# Fitting a minibinder to Fes1

The target is the Hsp70 nucleotide exchange factor Fes1 from Aspergillus oryzae: MDANMNNLLKWSIQNSTTQQSDAPNASNNTADSSARGLTPEMLSALFGGPSDADLMKAAMEALHSDEVDLENKLIAFDNFEQLIESIDNANNLEPLGLWTPLVELLQHEEAEMRRMAAWCIGTAVQNNEKAQDKLVVFNAVPKLVTMSTTDSNPATRKKAVFALSSAVRNYQPAMDELVKHLPEGYSQGEKVDAGDMDAVDAIMDRLRAHPVPSSA

The starting binder has 69 residues: MTIVEIFEAIIAELEEIKGVVEGDLAELEAAGDKVGFNKIDRIYRRVLFLILIYKLLLKRAIEEAERRQ

Backbone model:
Amino acid sequence: MDANMNNLLKWSIQNSTTQQSDAPNASNNTADSSARGLTPEMLSALFGGPSDADLMKAAMEALHSDEVDLENKLIAFDNFEQLIESIDNANNLEPLGLWTPLVELLQHEEAEMRRMAAWCIGTAVQNNEKAQDKLVVFNAVPKLVTMSTTDSNPATRKKAVFALSSAVRNYQPAMDELVKHLPEGYSQGEKVDAGDMDAVDAIMDRLRAHPVPSSA
Amino acid sequence: MTIVEIFEAIIAELEEIKGVVEGDLAELEAAGDKVGFNKIDRIYRRVLFLILIYKLLLKRAIEEAERRQ
Repeated sequence: MDANMNNLLKWSIQNSTTQQSDAPNASNNTADSSARGLTPEMLSALFGGPSDADLMKAAMEALHSDEVDLENKLIAFDNFEQLIESIDNANNLEPLGLWTPLVELLQHEEAEMRRMAAWCIGTAVQNNEKAQDKLVVFNAVPKLVTMSTTDSNPATRKKAVFALSSAVRNYQPAMDELVKHLPEGYSQGEKVDAGDMDAVDAIMDRLRAHPVPSSA
Repeated sequence: MTIVEIFEAIIAELEEIKGVVEGDLAELEAAGDKVGFNKIDRIYRRVLFLILIYKLLLKRAIEEAERRQ
């Protein structure tokens, strides 16, 4: 926490002392000519500020803070999801130490937080073998199976299935973990080929069809 | 400038940017420009997040200044 806030403090001091028109660094941003009210200075401040790594750490810190209400936690989670859509940022989850605190949020008391944690995990590992390996190492598969079969919130169950689907496709170690933890009747056998998309789809379809627990 | 005054100034600048982005979003929505709206909405969500983290930093800076009295 303190180290992440120190980096943001350094950026803040630098931004305050250099708050003048700089050369824009926004050649890769999505808001070039369509942002009629945004000046080059505003774009430079937004995209020339804290690094993606700093923003990812700040978001995770906010997600775990008792000082941040749910609405603001969901703003932070939305930004975290946006950042990890980049393969480079998804691969930085491990060296930044962010896998463990992300996986912990799968067990959060608020359903929306669990849903976003599953969504972020699925985004991070989609078509990304490096991240799929870390998901297995950090023991997310059993938690996602539990979520997909027992979570009381339908949207949360749906995102857990999305995350499992992304985790296992073309990645045998995650498929093996999935099959190991699935309740009986969800897989077609004891071994499922992660490269067999029909077999993967069949498992995911059974998970999606799981009866919703009766809420009392 | 104190660290508190620095954070206050950054938050004020971000609030100004927020207002500009909100205006752009309203125009794009009224025009039915979904592609443009989505591009600016990503910027909007980043601005909201930056305001959040600087408000947290400001709160901590105020608490630290109070402890040093």

Binder helix 1 lies along target L9, S12, G37, L38 and M42. Helix 2 covers hydrophobic target residues, including L46, F47, L55 and I75, and pairs arginines with the target's acidic E61, D78 and E85.

All structures and outcomes here are computed, with none tested experimentally. Each step mutates the reference, the best binder so far.

## 1. I3D, L14Y, I43L

Binder I3 touches target L9, L14 grazes target L46, and I43 rests on target F47. Does this variant improve on the start?

Prediction: Yes, and it becomes the reference. D3 has no steady partner, while binder L43 keeps target F47. Y14 lies against target A45 and L46 and hydrogen-bonds to the A45 backbone. Tyrosine's reach and hydroxyl may help, but no mutation is isolated.

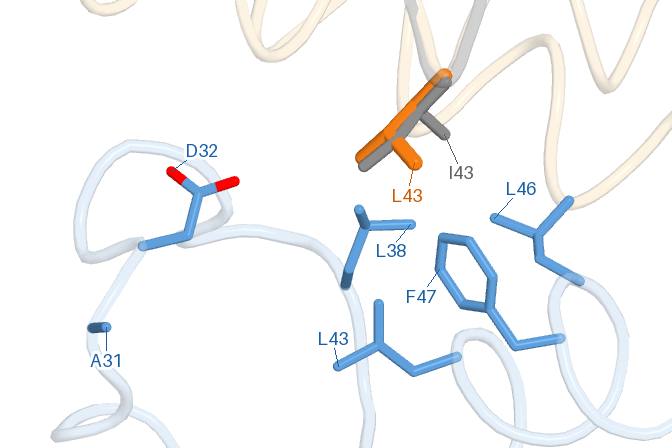
I43L near target L43, L46 and F47, with the old side chain gray, the new one orange and target residues blue. Throughout, dashed lines are the polar contacts of just the one model drawn; only those that persist from model to model count as bonds in the text.

## 2. L57A

Binder L57 only brushes target L9. What does L57A do to affinity?

Prediction: It raises it slightly, and the mutation is kept. The A57 backbone hydrogen-bonds to target N6, and binder F7 also reaches N6. A smaller side chain may allow a closer approach.

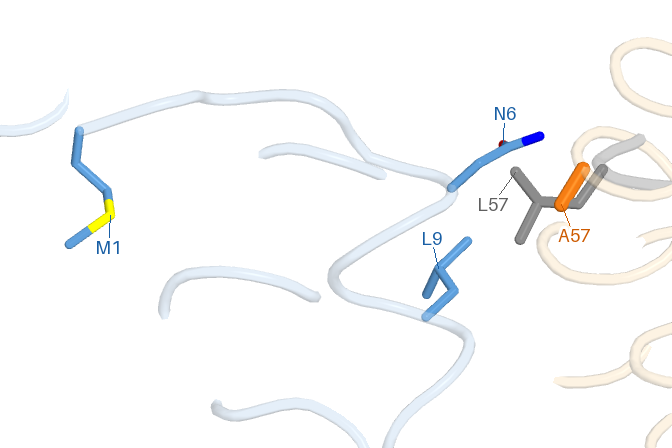
L57A near target M1, N6 and L9.

## 3. D3V, F7L, V21A, A30E

Binder D3 now forms a salt bridge with target K10. F7 touches target N6 and K10, V21 meets target L38, and A30 has no steady partner. How would a version with these mutations compare?

Prediction: Affinity is comparable, so the reference stands. V3 and L7 meet target L9, A21 grazes target L38, and E30 stays free. New hydrophobic contact may offset the lost charge pair.

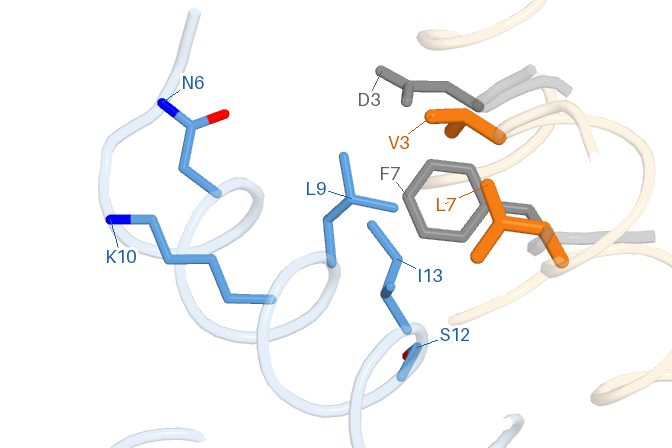
F7L and D3V near target N6, L9 and K10.

## 4. F7D, E13S, Y14V, R60L

Binder F7 and R60 both contact target N6, E13 skims target A45, and Y14 bonds to that residue's backbone. Should this variant keep, gain or lose binding?

Prediction: It likely keeps it, and is not adopted. D7 and S13 make only glancing contacts, while V14 and L60 disengage. The contacts do not explain this tolerance.

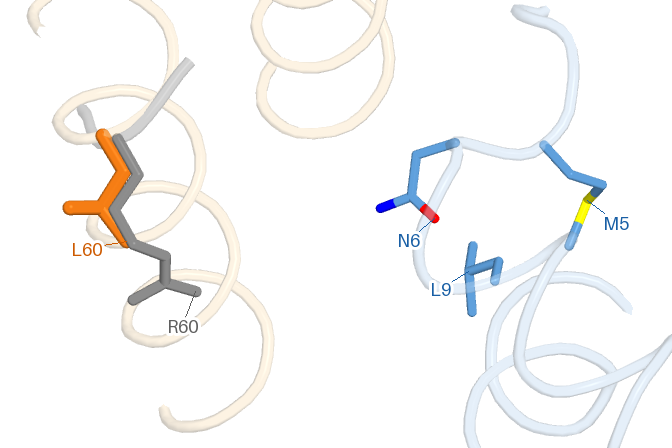
R60L near target M5, N6 and L9.

## 5. F7L, Y14L, V35E, L43A

Binder F7 touches target N6 and K10, Y14 covers target A45 and L46, V35 is unpartnered, and binder L43 meets target F47. Is this variant an improvement?

Prediction: No, it is a step backward and is dropped. L7 moves to target L9, L14 and E35 lack steady contacts, and A43 still reaches target F47. Shrinking positions 14 and 43 together may leave this hydrophobic patch poorly covered.

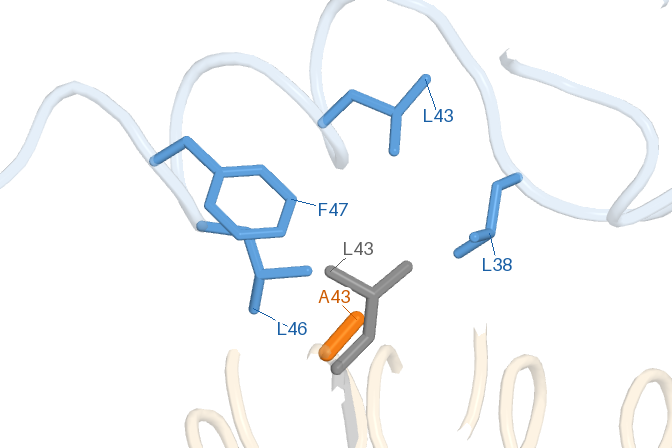
L43A near target L38, L43, L46 and F47.

## 6. L28T, R45V, F49V, R60H

Binder L28 touches target S34, R45 pairs with target D78, and R60 bonds to target N6. F49 nestles among target L55, A58, A59, A76 and N79. What do these mutations do to affinity?

Prediction: They leave it about level, and the reference stays. T28 and H60 keep their neighbours, V45 touches target D78 without a salt bridge, and V49 retains target A76 and N79. A new bridge from binder R46 to target D52 may compensate.

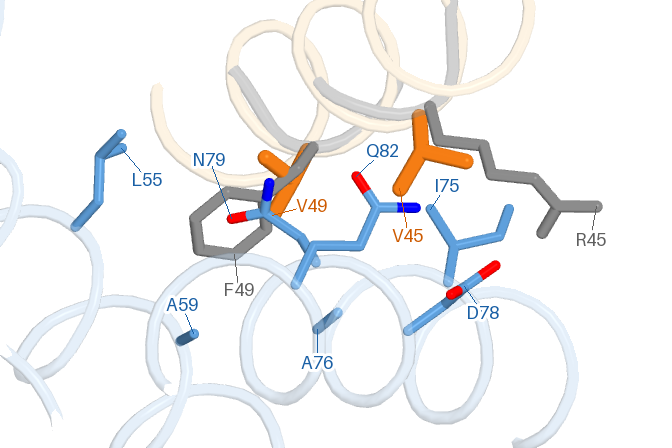
F49V and R45V near target A76, D78, N79 and Q82.

## 7. E13R

Binder E13 just reaches target A45. With only this charge reversed, how would affinity compare?

Prediction: It is roughly unchanged, and E13 stays. R13 forms a salt bridge with target E41, but binder D33 nears the like-charged target D32 and some packing is lost elsewhere. These effects may cancel.

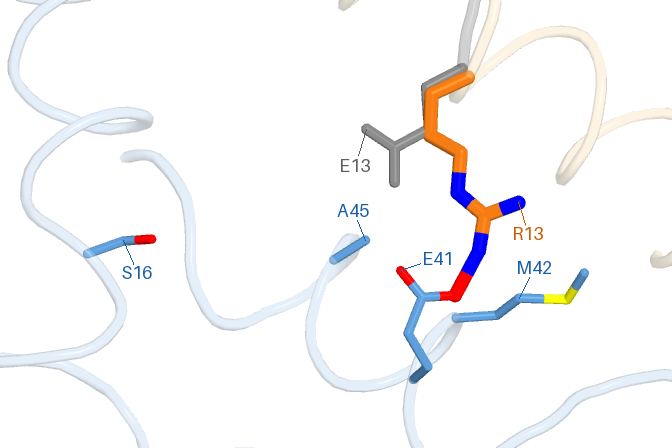
E13R near target E41, M42 and A45.

## 8. F7L, I10T, F49A, Y54F

Binder F7 touches target N6 and K10, I10 meets target I13, F49 lies between target L55 and N79, and Y54 bonds to the target L9 backbone. Is binding expected to hold, rise or fall?

Prediction: It likely holds, as does the reference. L7 meets target L9, and A49 keeps only target N79. T10 hydrogen-bonds to target S12 and F54 settles against target L8, W11 and P50, possibly balancing the lost ring.

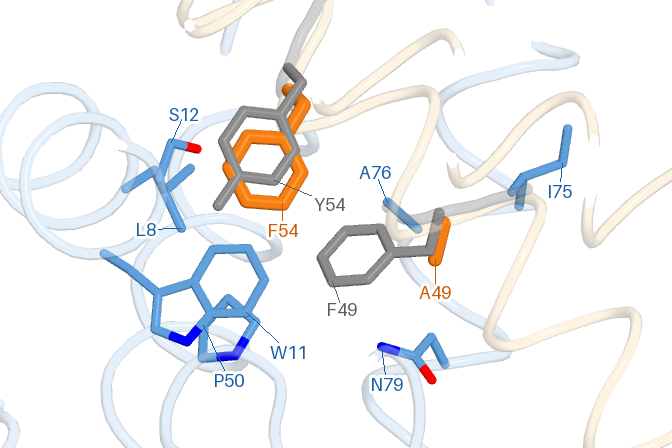
F49A and Y54F near target L8, W11, P50 and N79.

## 9. V20L, D24Q, L28T, R60N

Binder V20 touches target G37, L38 and M42, and D24 bonds to the G37 backbone. Binder L28 and R60 meet target S34 and N6, respectively. Does this variant beat the reference?

Prediction: No, it is on par and is set aside. L20 keeps only target M42, T28 grazes target R36, and N60 bonds to target M1. Q24 bonds to the backbones of target R36 and G37, suggesting that this loop accepts a neutral polar partner too.

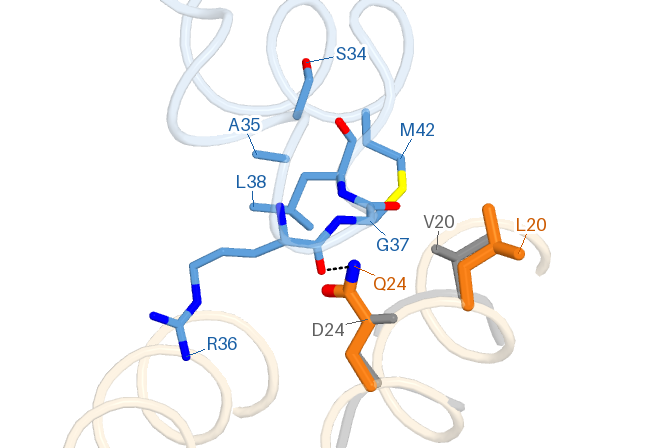
D24Q and V20L near target R36, G37, L38 and M42.

## 10. D3Q, V20T, G36Y, A57N

Binder D3 pairs with target K10, V20 rests by target L38, G36 skims target S34, and A57 bonds to target N6. What happens to affinity?

Prediction: It barely moves, and the reference remains. The binder shifts position, with Y36 against target L8 and W11, T20 grazing target S12 and S16, and Q3 and N57 unpartnered. The rearrangement obscures individual effects.

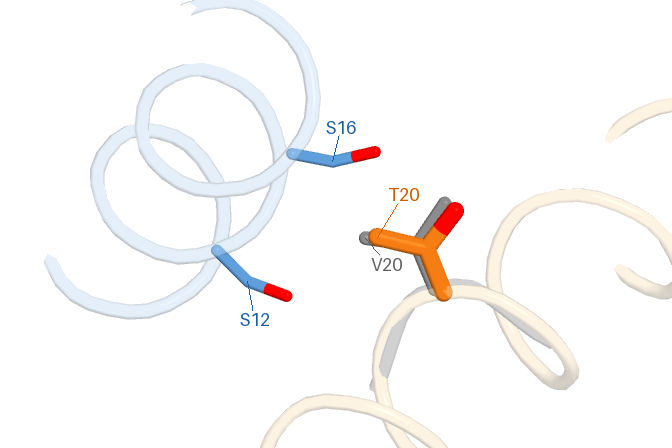
V20T near target S12 and S16, with the old binder laid onto the new pose.

## 11. I6K

Binder I6 leans on target K10. Imagine lysine there instead: how would affinity compare?

Prediction: It is comparable, and I6 stays. K6 brushes target I13, while binder D3 trades its salt bridge for contact with target L9. That bridge therefore seems dispensable.

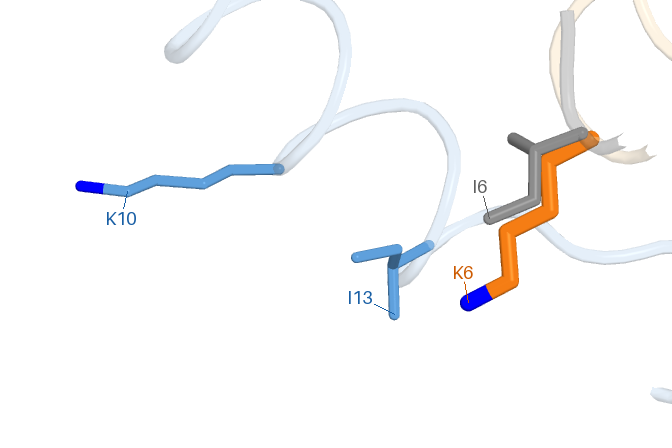
I6K near target K10 and I13.

## 12. D3V, Y14L, I40V, V47A

Binder D3 pairs with target K10, Y14 and V47 share target L46, and I40 touches target S34 and A35. Should this variant keep, gain or lose binding?

Prediction: It likely keeps it, without replacing the reference. V3 meets target M1 and L9, L14 disengages, V40 keeps its partners, and A47 scarcely reaches target L46. Y14L alone thus seems unlikely to explain step 5.

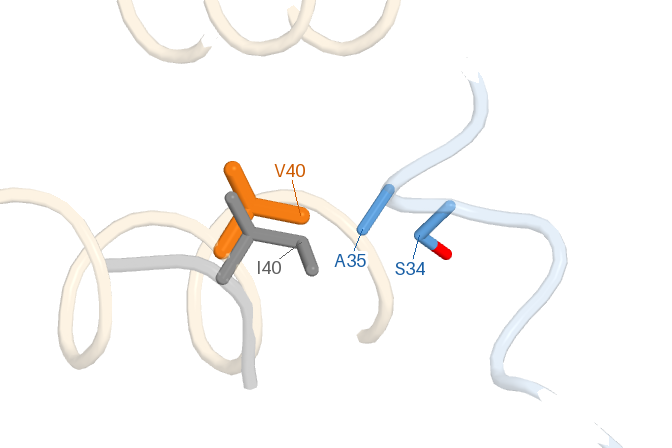
I40V near target S34 and A35.

## 13. F7Y, R45Y, F49L, R60V

Binder F7 and R60 contact target N6, R45 pairs with target D78, and F49 sits between target L55 and N79. Is this variant an improvement?

Prediction: No, it is probably a step backward and is dropped. Y7 and V60 still contact target N6, L49 keeps target L55, A76 and N79, and Y45 touches target D78 without a salt bridge. That loss may matter more without the replacement bridge of step 6, though the cause is not isolated.

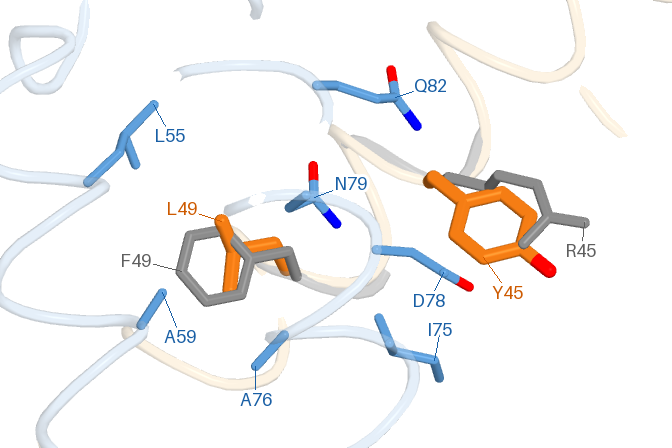
F49L and R45Y near target L55, A76, D78 and N79.

## 14. F7L, I10T, F49S, Y54F

Binder F7, I10 and Y54 line the target helix from N6 to I13, while F49 faces target L55, A76 and their neighbours. What do these mutations do to affinity?

Prediction: They leave it much the same, and the reference stands. As in step 8, L7 meets target L9, T10 bonds to target S12, and F54 reaches target L8, W11 and P50. S49 touches only target N79, so its hydroxyl apparently adds little over alanine.

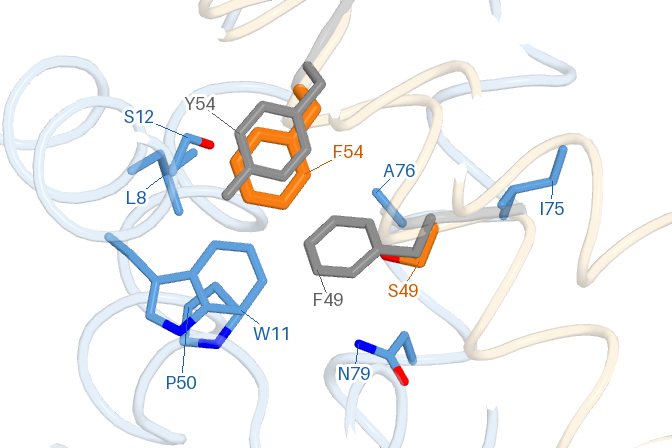
F49S and Y54F near target L8, W11, P50 and N79.

## 15. I10T, V21A, V47A, F49G

Binder I10, V21 and V47 touch target I13, L38 and L46, respectively, and F49 spans target L55 to N79. How would a version with these smaller residues compare?

Prediction: Affinity is higher, and it becomes the reference. T10 keeps target I13, while A21, A47 and G49 make only faint contacts. Binder D24 and I40 gain target L38, and binder L43 gains target L43. Less bulk may let the helices settle closer, but similar trimming was neutral in other combinations, so no single mutation earns the credit.

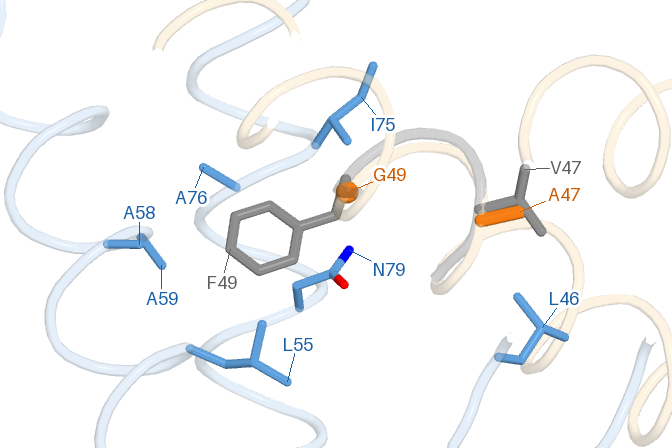
F49G and V47A near target L46, L55, I75 and N79.

## What this target wants

The best design combines steps 1, 2 and 15 and is predicted to bind far better than the start: MTDVEIFEATIAEYEEIKGVAEGDLAELEAAGDKVGFNKIDRLYRRALGLILIYKLALKRAIEEAERRQ

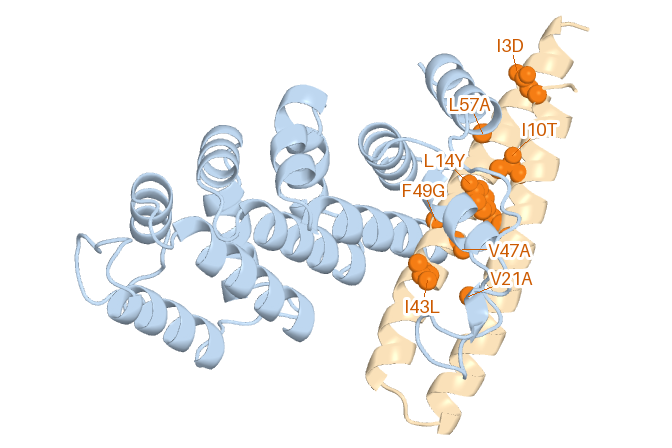
The final complex, with the target pale blue, the binder pale orange and side chains that differ from the start as orange spheres.

The predictions favor hydrophobic side chains at binder positions 17, 20, 40, 43 and 50, covering target L38, M42, L46 and F47. Binder L48, L52, I53 and L56 extend that surface toward target A58, V68 and I75, although none is varied here.

Around this core, the favored design hydrogen-bonds to the target backbone through Y14, D24 and Y54, each replaceable in some combinations. Its basic R42, R45 and K59 face target E85, D78 and E67.

Small residues are favored at binder position 57 and, as a group, at 10, 21, 47 and 49, so a ring with many contacts need not be the best choice. The predictions argue against shrinking binder positions 14 and 43 together and, more tentatively, against losing the R45 salt bridge without a replacement.